Variants of a minibinder against a Paenibacillus DUF2185 domain-containing protein

Target, DUF2185 domain-containing protein: MSKSWSFEDPENLAVFTTREILERVKPIKYVSHDEEDGAWQFHTGEHTKEEDARIITLEEATKIDPSIFELANLPLGWIAFRRDKTEEWTREKY

Starting binder: NRPFVEGPNAFRLEAKWDTTLQVRLEEPAGGDWVKIEVTRDPAPDAPFETMLRNKRTLRRILRWLGRVDPSLNPTIARVRRALAQ

Structure prediction before any mutation:
Amino acid sequence: MSKSWSFEDPENLAVFTTREILERVKPIKYVSHDEEDGAWQFHTGEHTKEEDARIITLEEATKIDPSIFELANLPLGWIAFRRDKTEEWTREKY
Amino acid sequence: NRPFVEGPNAFRLEAKWDTTLQVRLEEPAGGDWVKIEVTRDPAPDAPFETMLRNKRTLRRILRWLGRVDPSLNPTIARVRRALAQ
């Protein structure tokens, strides 16, 4: 079996994102691992309308942007953000 | 994936933004996780099945859906009652 999955959460976990990320027209630049319910959110870092929220699997999110594997160890209650795809993630407890 | 049949523990929430949630409340060993199925039109590659490890995330989704599509509120109330059991 491949040892490619580094998240503690399963591949089929439901996670939140936006239409623009799902459609691959904007990059993931803001990630949260929410303490309240353990949810993951993947955002553009820009204003997003509520009706543009989408539910995908965690595995689908990694296929959209494999760089989020760097955040597999992001603790509950933390966020990660970057200015663009070429920069490293900045992590903060929120 | 199984054909979806509505029932006391199986609900369909059809949001106007091309997202349909089919929620089955199952009794998994050792927890209160929820299996959901998400369909996104026109994205035929949308996942057929996904999983929530806890009911808190489902309640969060229901709050979001109730805000963006109030026509779902009667069905949301039924799901909330089933979750309280």
């Amino acid at each position: 079996m491949s040892k490619s999955w580094s998240f503690e959460d399963p591949e089929n976990l439901a996670v939140f994102t936006t239409r623009e990320i799902l459609e691959r027209v904007k990059p993931i630049k803001y990630v949260s691992h929410d303490e309240e319910d353990g949810a993951w959110q993947f955002h553009t870092g820009e204003h997003t309308k509520e009706e543009d929220a989408r539910i995908i699997t965690l595995e689908e999110a990694t296929k959209i942007d494999p760089s989020i594997f760097e955040l597999a160890n992001l603790p509950l209650g933390w966020i990660a953000f970057r200015r663009d795809k070429t920069e490293e993630w900045t992590r903060e407890k929120y | 994936n199984r054909p979806f049949v509505e029932g006391p523990n199986a609900f369909r929430l059809e949001a106007k933004w091309d997202t349909t949630l089919q929620v089955r409340l199952e009794e998994p060993a050792g927890g209160d996780w929820v299996k959901i199925e998400v369909t996104r039109d026109p994205a035929p590659d949308a996942p057929f099945e996904t999983m929530l490890r806890n009911k808190r995330t489902l309640r969060r989704i229901l709050r979001w859906l109730g805000r963006v599509d109030p026509s779902l509120n009667p069905t949301i109330a039924r799901v909330r009652r089933a979750l309280a059991q």

All structures and effects on binding described here come from computation, and none has been measured.

Step 1. Pro47Glu + Arg53Val is predicted to bind far better than the starting binder and becomes the reference, the design on which further swaps are made and judged. On binder strand 4, Arg53 only grazes target Pro10 and Leu13, whereas Val53 rests against target Ala14, a plausible match of small nonpolar groups. Loop position 47 has no lasting contact before or after. Binder Met51 gains packing with target Ala14 and binder Glu49 with target Thr57, although Glu49 also nears the like-charged target Glu60. Binder Thr50 loses its hold on target Asn12 and Ala14. The two swaps' contributions are not separated.

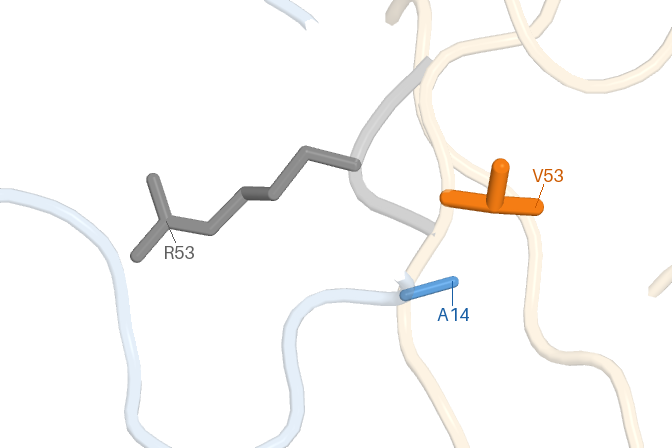
Arg53Val beside target Ala14, with the old binder laid onto the new pose, the old side chain gray, the new one orange and the target residue blue. The close-ups each come from a single predicted structure, whose polar contacts are dashed; the description keeps to bonds found in a majority of the models.

Step 2. Trp33Phe leaves predicted binding about the same and is not kept. On binder strand 3, the tryptophan lies against target Leu13, which the smaller ring scarcely reaches. That contact appears to contribute little.

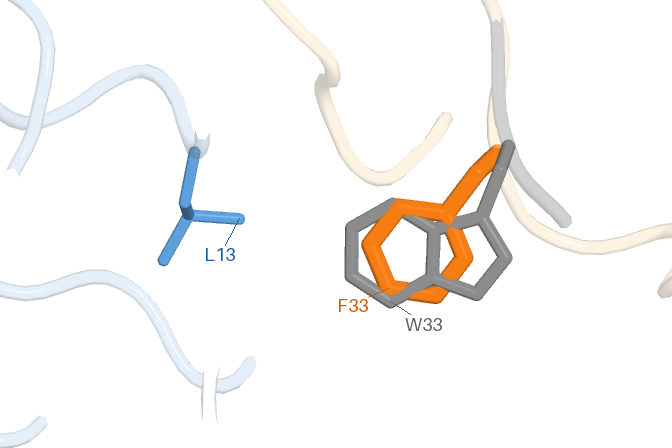
Trp33Phe beside target Leu13.

Step 3. With Asp18Asn, the design is predicted to bind better, and the swap joins the reference. Asp18, on binder strand 2, forms a salt bridge with target Arg54. The neutral asparagine has no stable partner, and binder Trp17 now leans on that arginine. The salt bridge may not repay the cost of desolvating its charges, but the contacts do not clearly explain the gain.

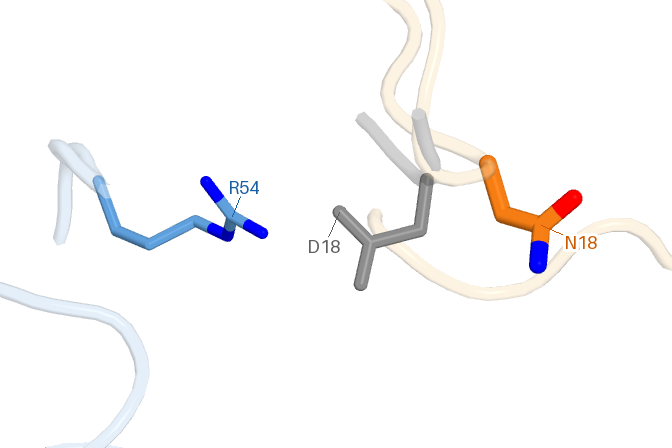
Asp18Asn with target Arg54.

Step 4. Arg40His is predicted to bind about as well as the reference, which stands. Both binder loop residues contact target Leu22 and hydrogen-bond to the backbone of target Ile55. Histidine gives up the salt bridge to target Glu60 but adds packing against target Arg54, perhaps an even trade.

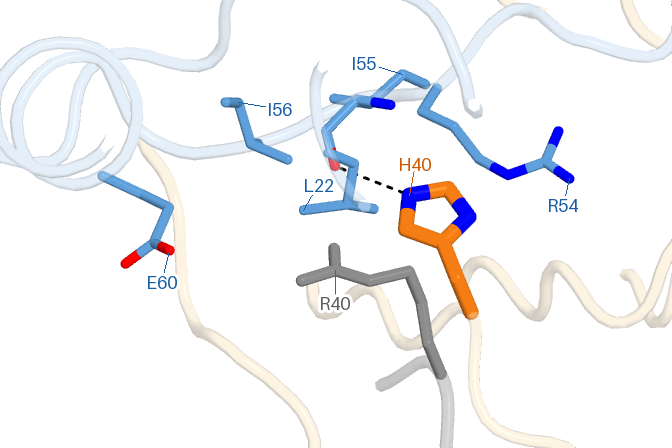
Arg40His among target Leu22, Arg54, Ile55, Ile56 and Glu60.

Step 5. Trp17Asn gives a design that is predicted to bind better and becomes the reference. In this binder loop, tryptophan lies against target Glu51 and Arg54. Asparagine still touches Glu51 and also hydrogen-bonds to its backbone, suggesting that a short amide suits this charged patch. Binder Arg40 gains contact with target Arg54 while losing its hydrogen bond to target Ile55.

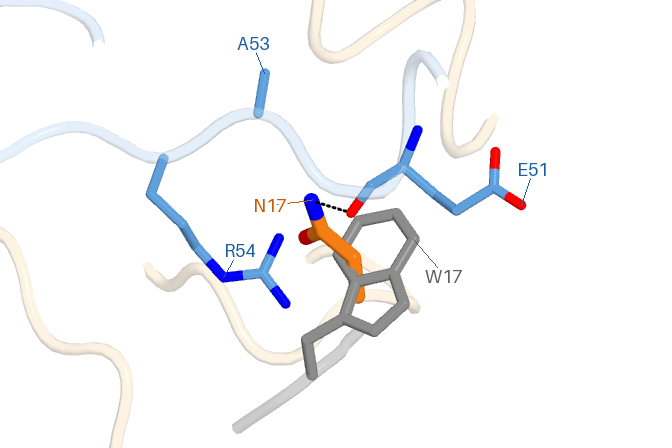
Trp17Asn near target Glu51, Ala53 and Arg54.

Step 6. Ile61Trp is predicted to bind far worse and is dropped. From binder helix 1, either side chain contacts target Phe16 and Ile55. Some contacts form elsewhere, but binder Thr57 loses its packing with target Phe16, and binder Asn54 its hydrogen bond to the backbone of target Asp37. The indole is probably too bulky to occupy this hydrophobic site without disturbing its neighbours.

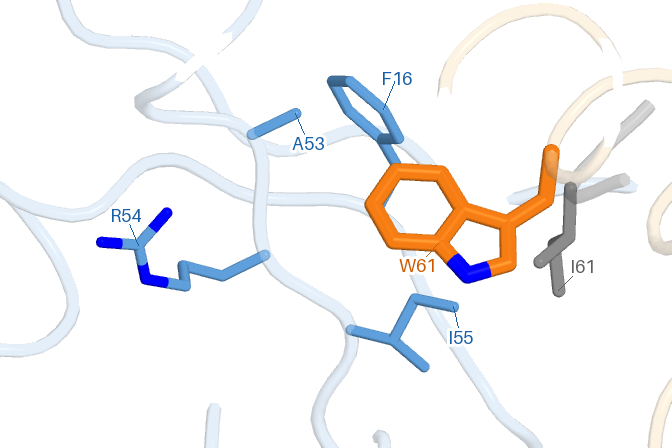
Ile61Trp with target Phe16, Ala53, Arg54 and Ile55.

Step 7. The pair Val38Leu + Thr50Tyr is predicted to bind worse, so the reference stays. On binder strand 3, Leu38 loses valine's faint contact with target Ile55. On strand 4, Tyr50 makes a backbone hydrogen bond to target Asn12, which threonine only brushes. Losses elsewhere, including binder Arg40 with target Arg54 and binder Glu49 with target Thr57, may outweigh that bond. Neither swap can be blamed alone.

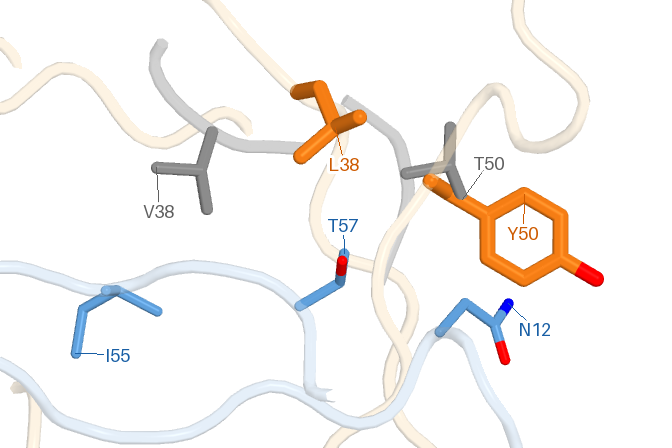
Val38Leu + Thr50Tyr with target Asn12, Ile55 and Thr57.

Step 8. Carrying Ile61Leu + Val68Gln, the design is predicted to bind far worse, and neither helix 1 swap is kept. Binder Leu61 still meets target Phe16 and Ile55, but Gln68 only skims target Glu50 and Glu51, against which valine sits closely. Binder Asn17 also loses its hold on target Glu51. Compact, beta-branched shape may matter at either position or at both.

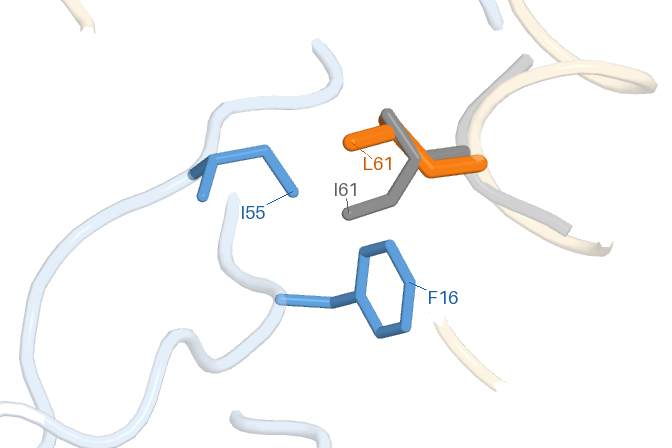
Ile61Leu with target Phe16 and Ile55.

Step 9. Leu52Tyr makes little difference to predicted binding and is not adopted. This binder strand 4 residue loses contact with target Pro10 but keeps its packing with target Asn12 and its backbone hydrogen bonds to target Asn12 and Ala14. Main-chain pairing is available to either residue, which may explain the tolerance.

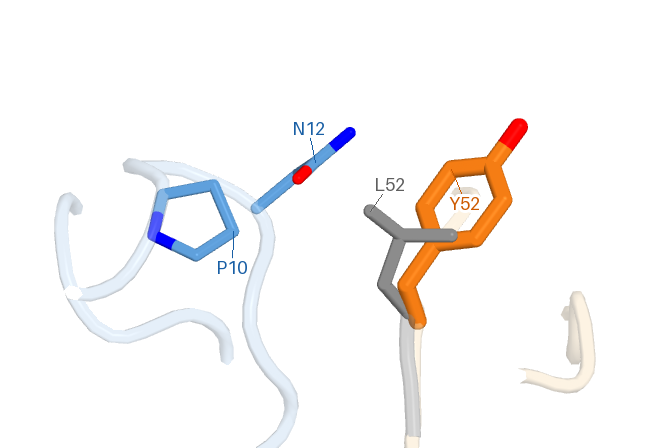
Leu52Tyr beside target Pro10 and Asn12.

Step 10. Ile36Phe + Val68Asn is predicted to bind far worse and is set aside. On binder strand 3, Phe36 presses against target Ala14, which isoleucine hardly reaches. Binder Asn68 stays against target Glu50 and exchanges packing with target Glu51 for a hydrogen bond to its backbone. As in step 8, a polar residue at binder position 68 coincides with Asn17 letting go of target Glu51. This hints at a role for the valine, although neither step isolates it.

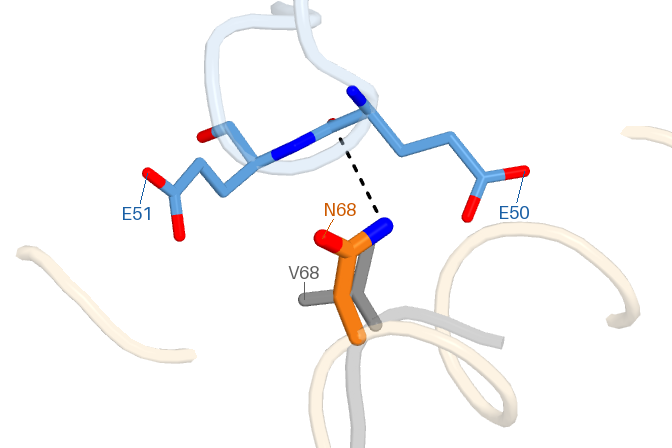
Val68Asn with target Glu50 and Glu51.

Step 11. After Ala84Asp, predicted binding is essentially unchanged, and the reference is retained. Neither residue engages the target from this site on binder helix 2, so the added charge presumably has little to act on.

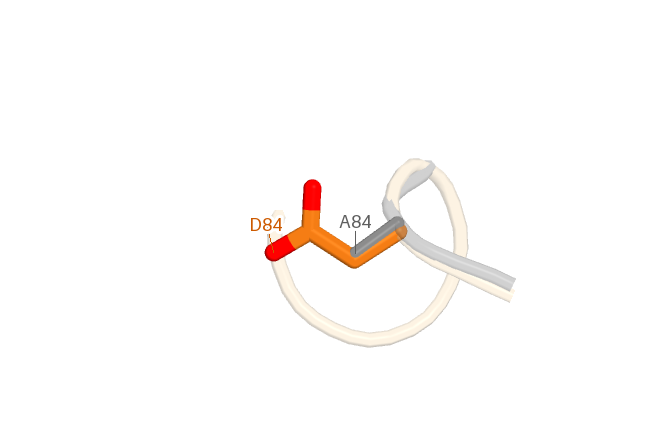
Ala84Asp, with no target residue close enough to be drawn.

Step 12. Val53Ser is predicted to bind far worse, and valine stays. The binder's serine does not maintain the contact with target Ala14, the pose shifts, and binder Asn17 parts from target Glu51. Because this swap is made alone, it suggests that nonpolar packing at position 53 helps to seat the whole binder.

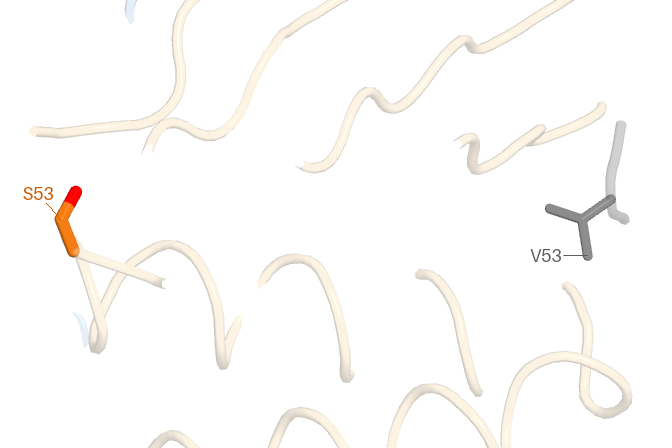
Val53Ser, with the old binder laid onto the new pose and no target residue near enough to be drawn.

Step 13. With Met51Trp + Val53Trp, the binder is predicted to bind far worse, and both swaps are discarded. On strand 4, Trp51 keeps methionine's contacts with target Ala14, Ile55, Ile56 and Thr57, while Trp53 reaches target Ile55 as well as Ala14. However, binder Arg40 loses its packing with target Leu22 and Arg54, and binder Glu49 with target Thr57. One or both large rings may wedge the neighbouring surfaces apart.

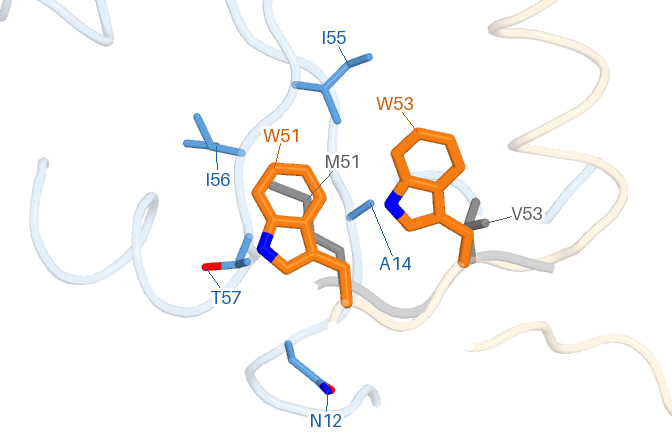
Met51Trp + Val53Trp among target Asn12, Ala14, Ile55, Ile56 and Thr57.

Step 14. The Asn17Arg variant is predicted to bind far worse and is not carried forward. Despite its opposite charge, arginine makes only glancing contact with target Glu51, giving up asparagine's packing and hydrogen bond. Binder Asn54 and Thr57 also lose their bonds to the backbone of target Asp37. Together with step 5, this suggests that a short side chain able to bond to the backbone serves better here than bulk or charge.

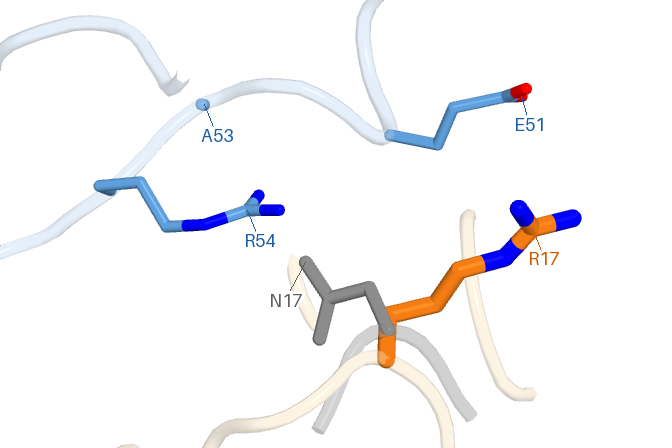
Asn17Arg near target Glu51, Ala53 and Arg54.

Step 15. Ile36Met is predicted to bind much like the reference, which is kept. Binder Ile36 lightly touches target Ala14, and methionine brushes both that residue and target Ile55. Either aliphatic side chain seems adequate at this edge of the interface.

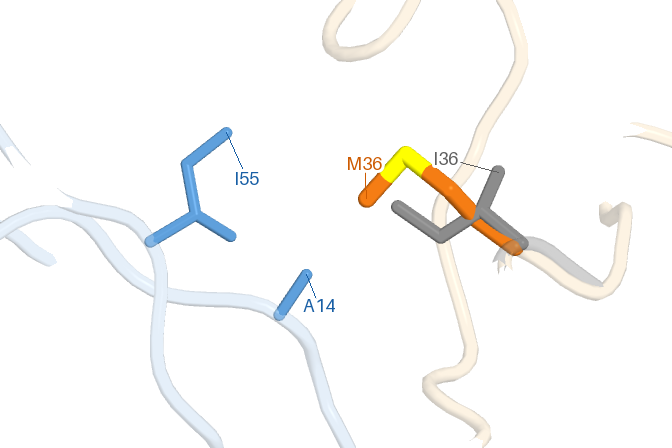
Ile36Met with target Ala14 and Ile55.

Step 16. Ile61 and Val68 share binder helix 1 with the site of Arg56His, a swap that leaves predicted binding about level and is not kept. Arginine hydrogen-bonds to the backbone of target Glu36 and lies along target Asp37, whereas histidine only grazes Asp37. Those contacts appear dispensable.

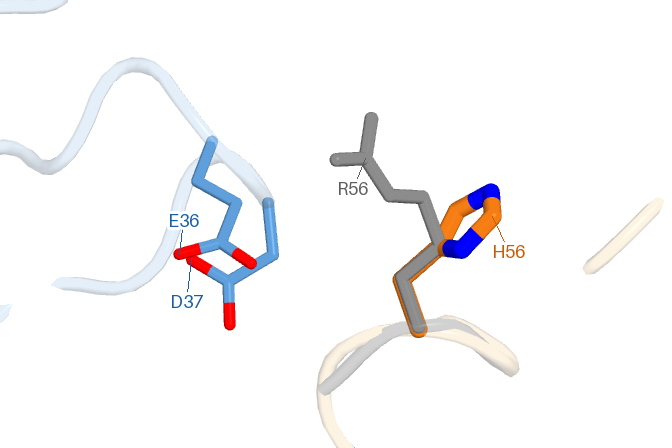
Arg56His beside target Glu36 and Asp37.

Step 17. With Ile36Thr, the design is predicted to bind worse, and the reference stands. Threonine loses the light contact with target Ala14. Although binder Arg63 gains a salt bridge to target Glu36, binder Arg40, Glu49 and Leu52 lose packing with target Arg54, Thr57 and Pro10, respectively. Since methionine is tolerated, the smaller, polar threonine may support the surrounding binder residues less well.

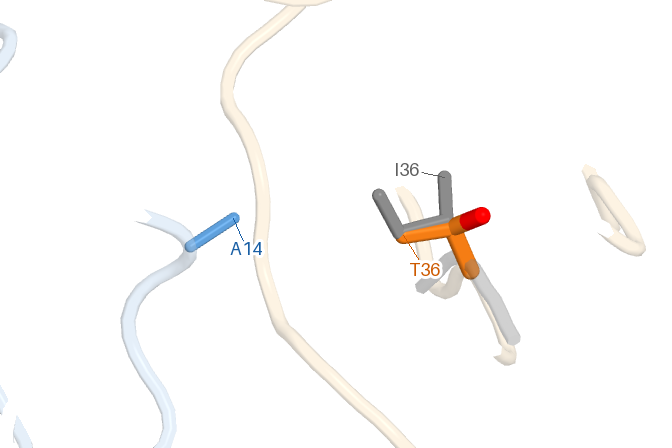
Ile36Thr beside target Ala14.

The best design overall is the reference from step 5, carrying Trp17Asn + Asp18Asn + Pro47Glu + Arg53Val. It is predicted to bind far better than the starting binder, and its interface is modelled with confidence.

Final binder: NRPFVEGPNAFRLEAKNNTTLQVRLEEPAGGDWVKIEVTRDPAPDAEFETMLVNKRTLRRILRWLGRVDPSLNPTIARVRRALAQ

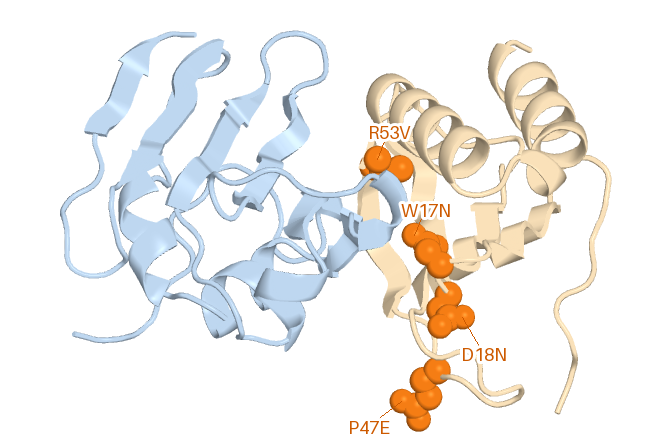
The whole final complex, with the target pale blue, the binder pale orange and the side chains that differ from the start as orange spheres.

The predictions favor a binder that pairs its backbone at position 52 with target Asn12 and Ala14 and covers target Ala14, Phe16 and Ile55 with moderately sized nonpolar side chains, here Met51, Val53 and Ile61. Beside target Glu50 and Glu51, they favor a short hydrogen-bonding amide at binder position 17 and, on the evidence of paired swaps only, valine at 68. Neutral asparagine is preferred to aspartate at binder position 18, and isoleucine or methionine to threonine at 36. Binder Arg60 and Arg67 form modelled salt bridges with the target's acidic residues, and binder Asn54, Thr57 and Trp64 add hydrogen bonds, though none of these is varied. Binder positions 33, 40, 52, 56 and 84 tolerate the swaps tried. The predictions argue against serine at 53, arginine at 17, tryptophan at 61 and tryptophans at 51 and 53 together, suggesting that close fit matters more to this target than added bulk or charge.